# Substitutions in an antibody Fv against hemerythrin-like protein PA1673

The antibody covered a mostly helical surface of hemerythrin-like protein PA1673 from Rhodospirillales, where exposed hydrophobic side chains lay among basic and acidic ones. All structures and binding effects described here were inferred by computation, not observed in experiments.

Target: MTVIEWSNELKLGVPAMDAEHRHLLKLTNDFLTAARENAAFARLTLILGELIARTRIHFQAEETLLDRAGYPGLAGHRAEHGRLLVEAQRLYERFQTLDAAPEHDDLASRTLTLEAAKFLQRWLVDHILADDRPYRPYVSHLT

Starting Fv: VH: QVQLVQSGAEVKKPGASVKVSCKAFGYTFTDYFIHWVRQAPGQGLEWVGWISPDFGVPNYAQKFQGRVTMTRDTSISTAYMELSRLRSDDTAVYYCAREEFLYDTLDIWGQGTMVTVSS VL: DIQMTQSPSSVSASVGDRVTIACRASESISRWLNWYQQRPGKAPQLLIYAAFRLQSGVPSRFSGSGSGTDFTLTINSLQPEDFATYYCQQNDRMRVTFGGGTKLEIK

In silico complex, binder last:
Amino acid sequence: MTVIEWSNELKLGVPAMDAEHRHLLKLTNDFLTAARENAAFARLTLILGELIARTRIHFQAEETLLDRAGYPGLAGHRAEHGRLLVEAQRLYERFQTLDAAPEHDDLASRTLTLEAAKFLQRWLVDHILADDRPYRPYVSHLT
Amino acid sequence: QVQLVQSGAEVKKPGASVKVSCKAFGYTFTDYFIHWVRQAPGQGLEWVGWISPDFGVPNYAQKFQGRVTMTRDTSISTAYMELSRLRSDDTAVYYCAREEFLYDTLDIWGQGTMVTVSS
Amino acid sequence: DIQMTQSPSSVSASVGDRVTIACRASESISRWLNWYQQRPGKAPQLLIYAAFRLQSGVPSRFSGSGSGTDFTLTINSLQPEDFATYYCQQNDRMRVTFGGGTKLEIK
């Protein structure tokens, strides 16, 4: 597993959103780095919880921006945000359950960690490139 | 240049085991998963499993659970797949493939290793 | 596991034709679908990823579309090198399933 580097392909050109995407990327990379270094499972659970909390805040701010901009795809964008958060929350609950067990299988915890890493890498990058880029024309003049 | 180079063809009898190697070149071996995919003569692609070279943790297709072992040696950038208790329907070309991490695609494939199981 | 159904299993076409190949997932896989091309005697090669994105070096006559359960690969203006077998593949984070393949033959 490797970290996800910020690049011009991830940049939307909307400074507030770009700053938030950088912050989410940093938290994602904190998780990936901790996982690669075989950090305590409780630490992985904490990072994932913080990432989800920051993601909820970001999605709310983004939806507010898109509403003010009159983005015609807002309803679809909200729906995609909801699906991503439901999936992330289910993953986090599995982390919490495993972390709370008196003893847990090292293979089970490492496998769940790899699943989370693959989910985080995919959703963050694809969400920015597939779901967020289409709204650029509607918001680029509101800064 | 990025590539995967596999070991040569194998002929085995039923009940034996085979171990196929896959050596990586031109990239950081531990950064990408290695998948194994097989193709019987005239048939489609069948996923066997993957291994995380960094973690050393494999994940097997249920059909192969209990018969397949995937390992790696990070010092020589090489992945291995061992299939035991071979039978004639294990005759296939066995490919290794690298998983590109952003979209989980199999972007680089080895040349394939023909494994023939016959009495 | 998620089942992937490809159709047709084979198709005959002429150079210059337009061909469409279908792939259906047994449950929603969002856009997590890849297409591979396999020429006779060769390893598969990645063609399209994330349902519609072309791999580097793939000609623009190839395109992909779909989301959820129904996906298509389209080849516009077939060339002689396009006669091959095509596979769809879902990648549900931890497990992989391939479609049965579609053999594209010259008429």

Numbering is sequential along each chain. H: and L: mark the antibody's heavy and light chains, and unprefixed residues belong to the target. Each step began from the baseline, the best design up to that point.

## Step 1: H:p.Phe33Glu/H:p.Phe101Leu/L:p.Arg93Trp

H:Phe33 in CDR-H1 rested against Leu114 and Lys118, H:Phe101 in CDR-H3 touched Gln121, and L:Arg93 in CDR-L3 formed a salt bridge with Glu87. With these substitutions, predicted binding weakened sharply. No reliable complex emerged, though placing a charge against Leu114 may have been costly.

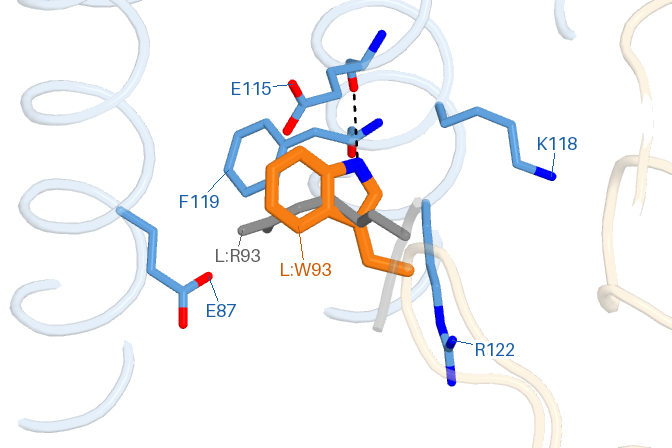
L:p.Arg93Trp (old side chain gray, new orange) is shown with target residues in blue, including Glu87 and Phe119. Dashes in these pictures mark polar contacts in a single prediction; the description keeps to bonds found in a majority of the models.

## Step 2: H:p.Phe101Pro/L:p.Asn91Glu

H:Phe101 lay against Gln121, while L:Asn91 in CDR-L3 made a backbone hydrogen bond to Arg122. The variant showed essentially unchanged predicted binding and was not kept. Proline only grazed Thr2 and Gln121. Glutamate preserved the hydrogen bond, plausibly because backbone bonds depend little on the side chain.

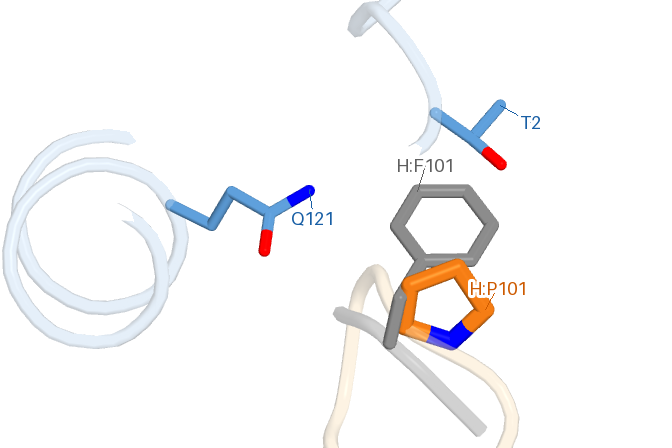
H:p.Phe101Pro is shown with Thr2 and Gln121.

## Step 3: H:p.Val57Ser/H:p.Phe101Arg

H:Val57 in CDR-H2 nestled among Leu107, Arg110 and Leu114, and H:Phe101 met Gln121. This variant was predicted to be a much weaker binder than the baseline. Its placement was uncertain, but both replacements were polar and probably sacrificed hydrophobic packing.

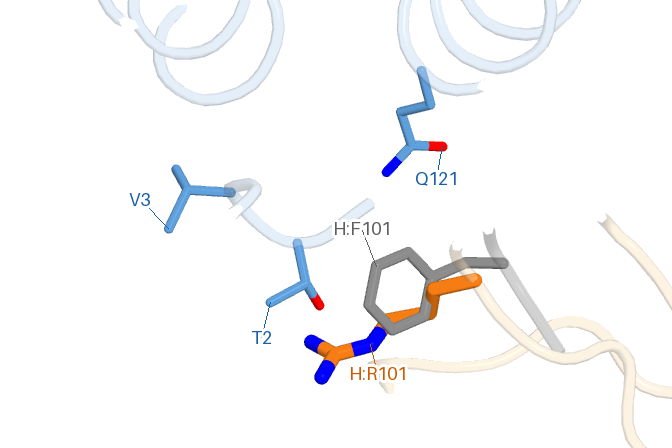
H:p.Phe101Arg is shown with Thr2, Val3 and Gln121.

## Step 4: H:p.Leu102Asp/L:p.Arg53Ser

H:Leu102 in CDR-H3 leaned on Val125, whereas L:Arg53 in CDR-L2 just brushed Asp126, Leu129 and Ala130. With aspartate and serine in their places, computed binding fell steeply. There was no dependable structure to inspect; the cost of stripping water from a carboxylate beside Val125 is one possible cause.

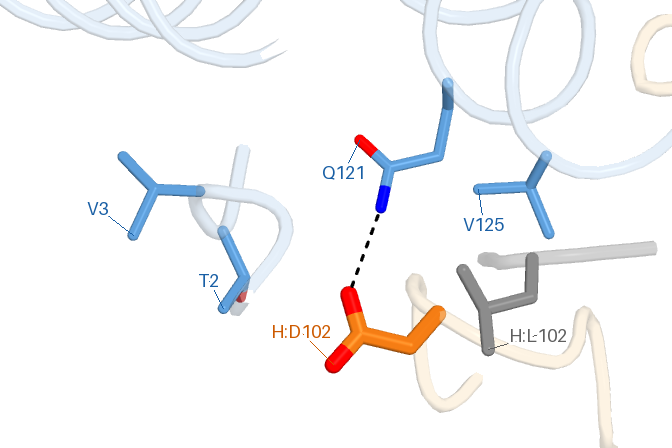
H:p.Leu102Asp is shown with Gln121 and Val125.

## Step 5: H:p.Val57Trp/H:p.Asp104Tyr

H:Val57 contacted Leu107, Arg110 and Leu114, and H:Asp104 in CDR-H3 formed salt bridges with Lys118 and Arg122. The variant showed greatly reduced predicted binding and could not be positioned reliably. Tyrosine lacked the charge for those bridges, and either bulky ring may have crowded the interface.

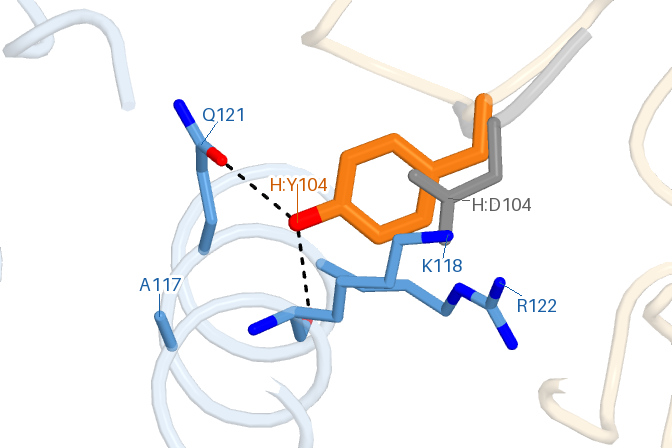
H:p.Asp104Tyr is shown with Lys118 and Arg122.

## Step 6: H:p.Phe33Met/L:p.Arg93Ile

H:Phe33 covered Leu114 and Lys118, and L:Arg93 paired with Glu87. This variant was modelled as a stronger binder and became the baseline. Methionine retained only the Leu114 contact, while isoleucine traded the salt bridge for packing against Lys118, Phe119 and Arg122. A neutral hydrophobic residue may suit those basic neighbours better than arginine, although neither substitution was tested alone.

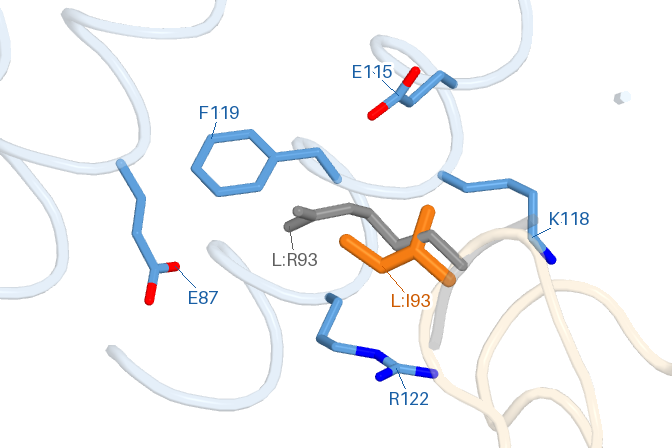
L:p.Arg93Ile is shown with Glu87, Lys118, Phe119 and Arg122.

## Step 7: L:p.Ser30Arg/L:p.Asp92Thr/L:p.Ile93Phe

L:Ser30 in CDR-L1 skimmed Asp126, L:Asp92 in CDR-L3 skimmed Arg122, and L:Ile93 sat against Lys118, Phe119 and Arg122. With these substitutions, predicted binding weakened. Arginine bridged to Glu80, Asp126 and Asp131 but approached the like-charged Arg83. Threonine remained peripheral, and phenylalanine reached only Phe119. Lost packing there and lost heavy-chain contacts perhaps outweighed the new bridges.

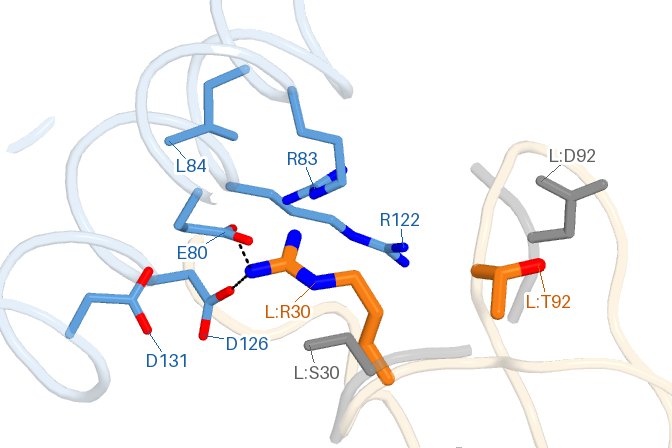
L:p.Ser30Arg/L:p.Asp92Thr is shown with Glu80, Arg83, Arg122, Asp126 and Asp131.

## Step 8: H:p.Ser52Phe/H:p.Tyr103Trp/L:p.Met94Tyr

H:Ser52 in CDR-H2 touched Leu114, H:Tyr103 in CDR-H3 hydrogen-bonded to Glu9, and L:Met94 in CDR-L3 lay against Glu115. The variant showed severely reduced computed binding. H:Phe52 contacted Met1 and Leu114, and L:Tyr94 added a hydrogen bond to Glu115. H:Trp103 exchanged the Glu9 bond for packing against Val125 and Leu129. Together the larger residues may have shifted the fit, since L:Arg31 also lost its bridge to Asp126.

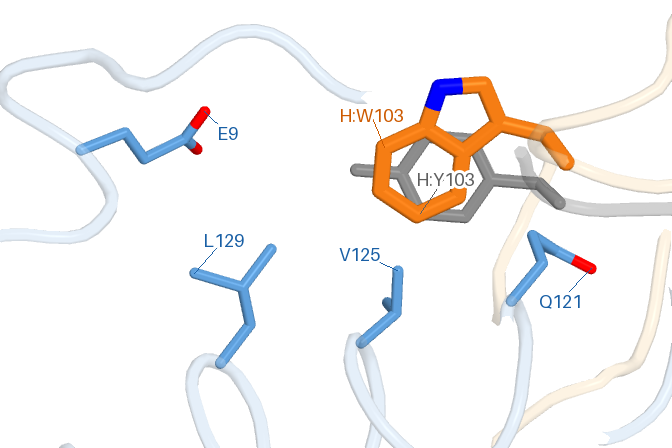
H:p.Tyr103Trp is shown with Glu9, Val125 and Leu129.

## Step 9: H:p.Phe55Leu/L:p.Arg31Phe

H:Phe55 in CDR-H2 spanned Met1, Ala35, Arg110 and Thr113, while L:Arg31 in CDR-L1 paired with Asp126 and touched Ala130. With both replaced, predicted binding dropped sharply. Leucine kept a backbone bond to Arg110 but packed only against Met1 and Leu114, suggesting that it underfilled the site. L:Phe31 lay against Leu129 and Ala130, and the salt bridge was gone.

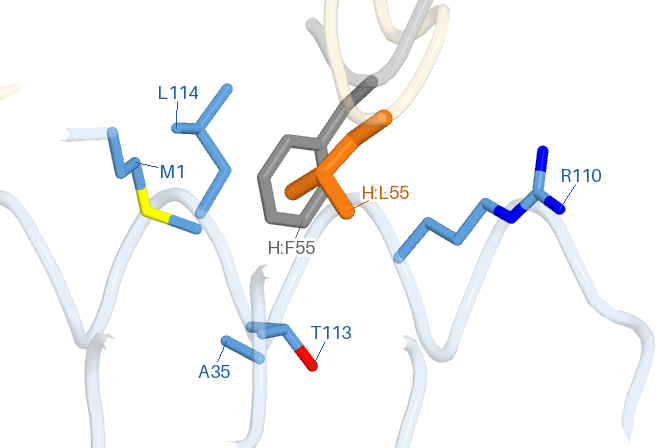
H:p.Phe55Leu is shown with Met1, Ala35, Arg110, Thr113 and Leu114.

## Step 10: H:p.Met33Phe/L:p.Ser30Arg/L:p.Arg31Phe

H:Met33 touched Leu114, L:Ser30 grazed Asp126, and L:Arg31 engaged Asp126 and Ala130. The variant showed improved predicted binding and became the baseline. H:Phe33 recovered the Lys118 contact, and L:Phe31 covered Val125 and Ala130. L:Arg30 bridged to Glu80, Asp126 and Asp131, despite nearby Arg83.

Each light-chain substitution had appeared in an unfavorable combination before. Together they may have complemented each other, moving the positive charge toward the acidic cluster and leaving its old position to a hydrophobic ring. The restored H:Phe33 could also have contributed.

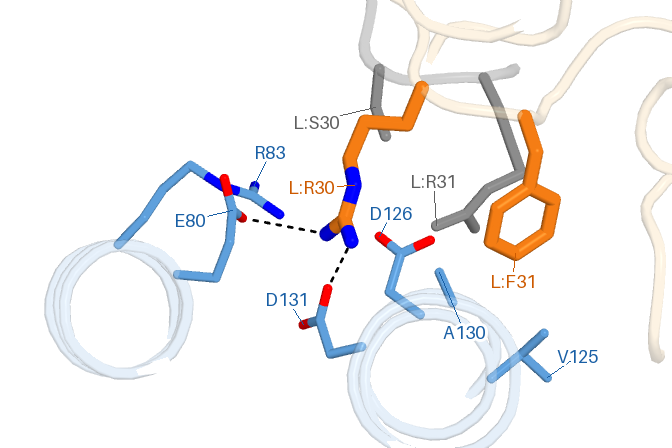
L:p.Ser30Arg/L:p.Arg31Phe is shown with Glu80, Val125, Asp126, Ala130 and Asp131.

## Step 11: H:p.Phe33Val/H:p.Glu99Trp

H:Phe33 packed against Leu114 and Lys118, and H:Glu99 in CDR-H3 formed a salt bridge with that same lysine. This variant was expected to be a far weaker binder than the baseline. No trustworthy arrangement was found, possibly because Lys118 lost both an aromatic cover and a countercharge.

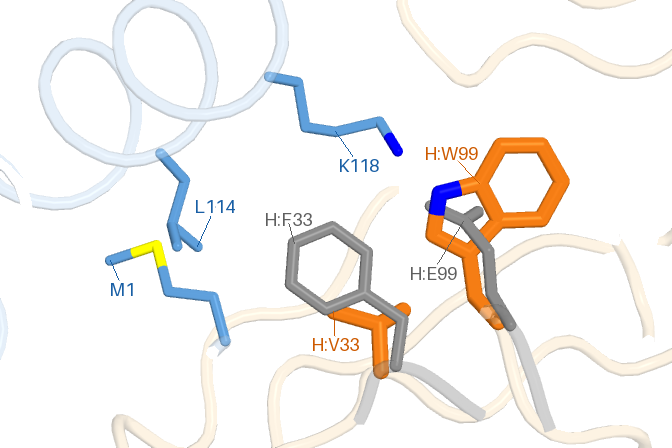
H:p.Phe33Val/H:p.Glu99Trp is overlaid on the baseline's pose with Met1, Leu114 and Lys118.

## Step 12: H:p.Ser52Phe/H:p.Asp54Asn

In CDR-H2, H:Ser52 touched Leu114 and H:Asp54 paired with Arg36. The variant was predicted to be a stronger binder and was carried forward. Phenylalanine reached Met1 as well as Leu114, and asparagine hydrogen-bonded to Asn38 and the backbone of Arg36. Elsewhere, Lys118 gained packing from H:Trp50 but lost its bridge to H:Asp104. Broader packing and new hydrogen bonds probably compensated, although H:Phe52 had not been enough in step 8.

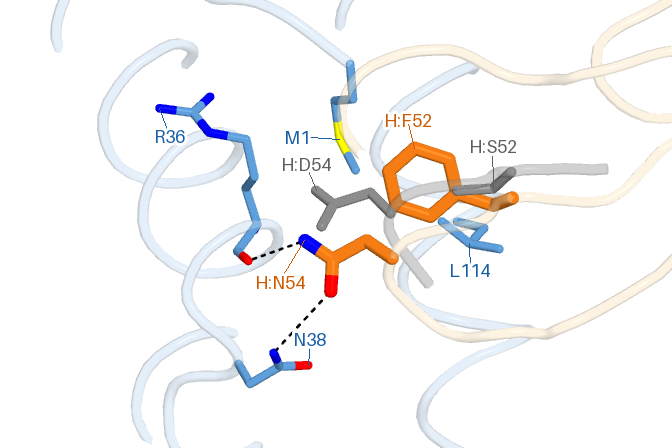
H:p.Ser52Phe/H:p.Asp54Asn is shown with Met1, Arg36, Asn38 and Leu114.

## Step 13: H:p.Phe52Ser/H:p.Phe55Tyr/L:p.Ile93Arg

H:Phe52 covered Met1 and Leu114; H:Phe55 met Ala35, Arg110, Thr113 and Leu114; and L:Ile93 touched Lys118, Phe119 and Arg122. With these substitutions, modelled binding weakened greatly. Serine lost Met1, but the other replacements kept their packing partners, and tyrosine added hydrogen bonds. The contacts hardly explained so large a drop, though L:Arg93 may have been repelled by its basic neighbours.

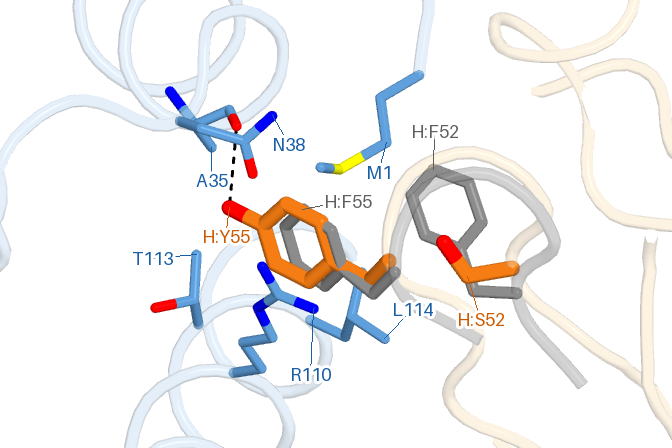
H:p.Phe52Ser/H:p.Phe55Tyr is shown with Met1, Ala35, Arg110 and Leu114.

## Step 14: H:p.Phe55Leu/L:p.Met94Tyr

H:Phe55 lay among Ala35, Arg110, Thr113 and Leu114, and L:Met94 rested on Glu115. The variant showed reduced predicted binding. Tyrosine kept the Glu115 contact, but leucine fell short of Ala35 and Thr113. As in step 9, the smaller side chain seemed to fill the site less well.

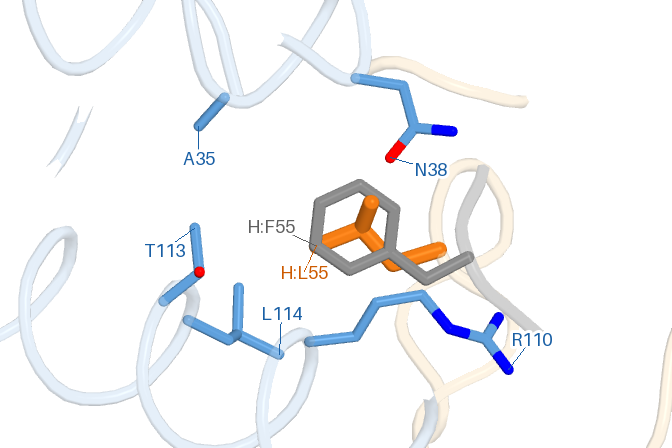
H:p.Phe55Leu is shown with Ala35, Arg110, Thr113 and Leu114.

## Step 15: H:p.Asn54Asp/H:p.Asp104Asn/L:p.Trp32Glu

H:Asn54 bonded to Arg36 and Asn38, and H:Asp104 paired with Arg122. L:Trp32 in CDR-L1 covered Arg122, Val125 and Asp126, hydrogen-bonding to the last. This variant was computed to be a much weaker binder than the baseline. H:Asp54 found no lasting partner, and H:Asn104 held Arg122 without a charge pair. L:Glu32 bridged to Arg122 but sat near Asp126, so repulsion probably compounded the loss of the ring.

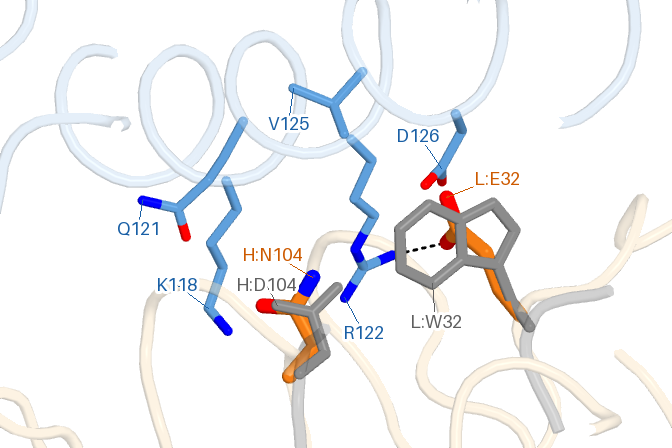
H:p.Asp104Asn/L:p.Trp32Glu is shown with Arg122, Val125 and Asp126.

## Step 16: H:p.Asp31Phe/H:p.Tyr103Trp

H:Asp31 in CDR-H1 made a backbone hydrogen bond with Met1 and a salt bridge with Arg36. H:Tyr103 bonded to Glu9 and touched Leu129. With both substitutions, predicted binding held about steady, and the baseline stayed. H:Phe31 kept the backbone bond and lay against Thr2 and Arg36, while tryptophan retained only Leu129. Added packing may have offset the lost polar contacts.

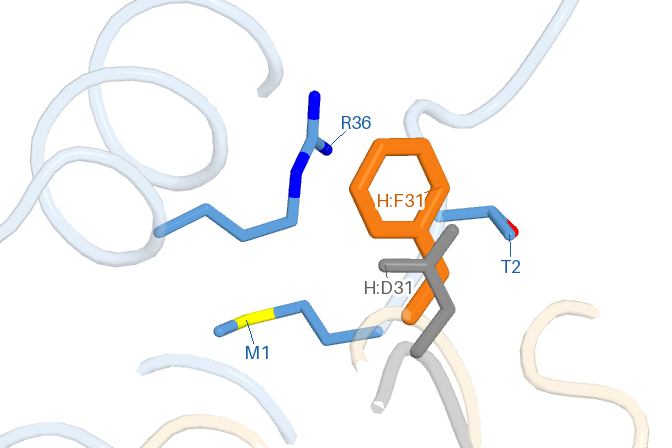
H:p.Asp31Phe is shown with Met1, Thr2 and Arg36.

## Step 17: H:p.Phe55Met/H:p.Phe101Gln/L:p.Trp32Asp

By now H:Phe101 contacted Met1, Ile4, Leu32, Ala117 and Gln121. H:Phe55 still met Ala35, Arg110, Thr113 and Leu114, and L:Trp32 covered Arg122, Val125 and Asp126. The variant showed drastically reduced predicted binding, with no credible bound structure. Removing these rings together probably took away too much packing surface.

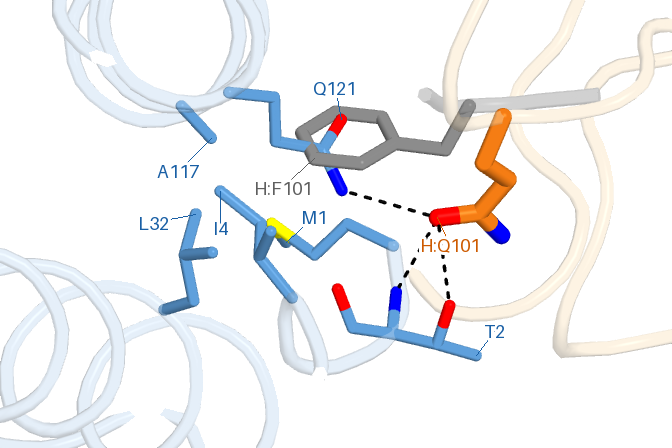
H:p.Phe101Gln is shown with Met1, Ile4, Leu32, Ala117 and Gln121.

## The resulting design

The best design came from step 12 and was predicted to bind far better than the starting Fv. It carried H:p.Ser52Phe/H:p.Asp54Asn/L:p.Ser30Arg/L:p.Arg31Phe/L:p.Arg93Ile.

Final Fv: VH: QVQLVQSGAEVKKPGASVKVSCKAFGYTFTDYFIHWVRQAPGQGLEWVGWIFPNFGVPNYAQKFQGRVTMTRDTSISTAYMELSRLRSDDTAVYYCAREEFLYDTLDIWGQGTMVTVSS VL: DIQMTQSPSSVSASVGDRVTIACRASESIRFWLNWYQQRPGKAPQLLIYAAFRLQSGVPSRFSGSGSGTDFTLTINSLQPEDFATYYCQQNDIMRVTFGGGTKLEIK

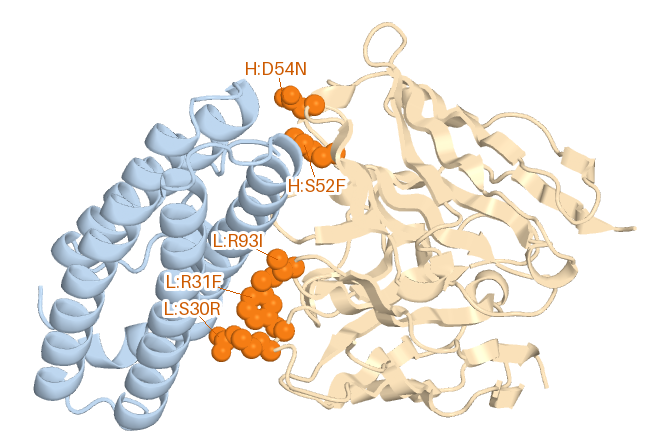
The final complex is shown with the target in pale blue, the antibody in pale orange and side chains that differ from the start as orange spheres.

## What this target wants from a binder

Because substitutions always came in groups, preferences at single positions remain inferences. Around Leu114, the predictions favored a hydrophobic cover of H:Phe33, H:Trp50, H:Phe52, H:Phe55 and the compact H:Val57, with neutral H:Asn54 hydrogen-bonding nearby. Lys118 and Arg122 were best matched by acidic H:Glu99 and H:Asp104, together with packing from L:Ile93 and L:Trp32. The acidic cluster of Glu80, Asp126 and Asp131 suited L:Arg30 when hydrophobic L:Phe31 stood beside it.

The predictions tolerated methionine at H:33, proline at H:101, and phenylalanine at H:31 paired with tryptophan at H:103. They disfavored combinations that replaced H:Phe55, removed the CDR-H3 acids, made L:32 acidic, or put polar or charged side chains at H:33, H:57, H:101 or H:102.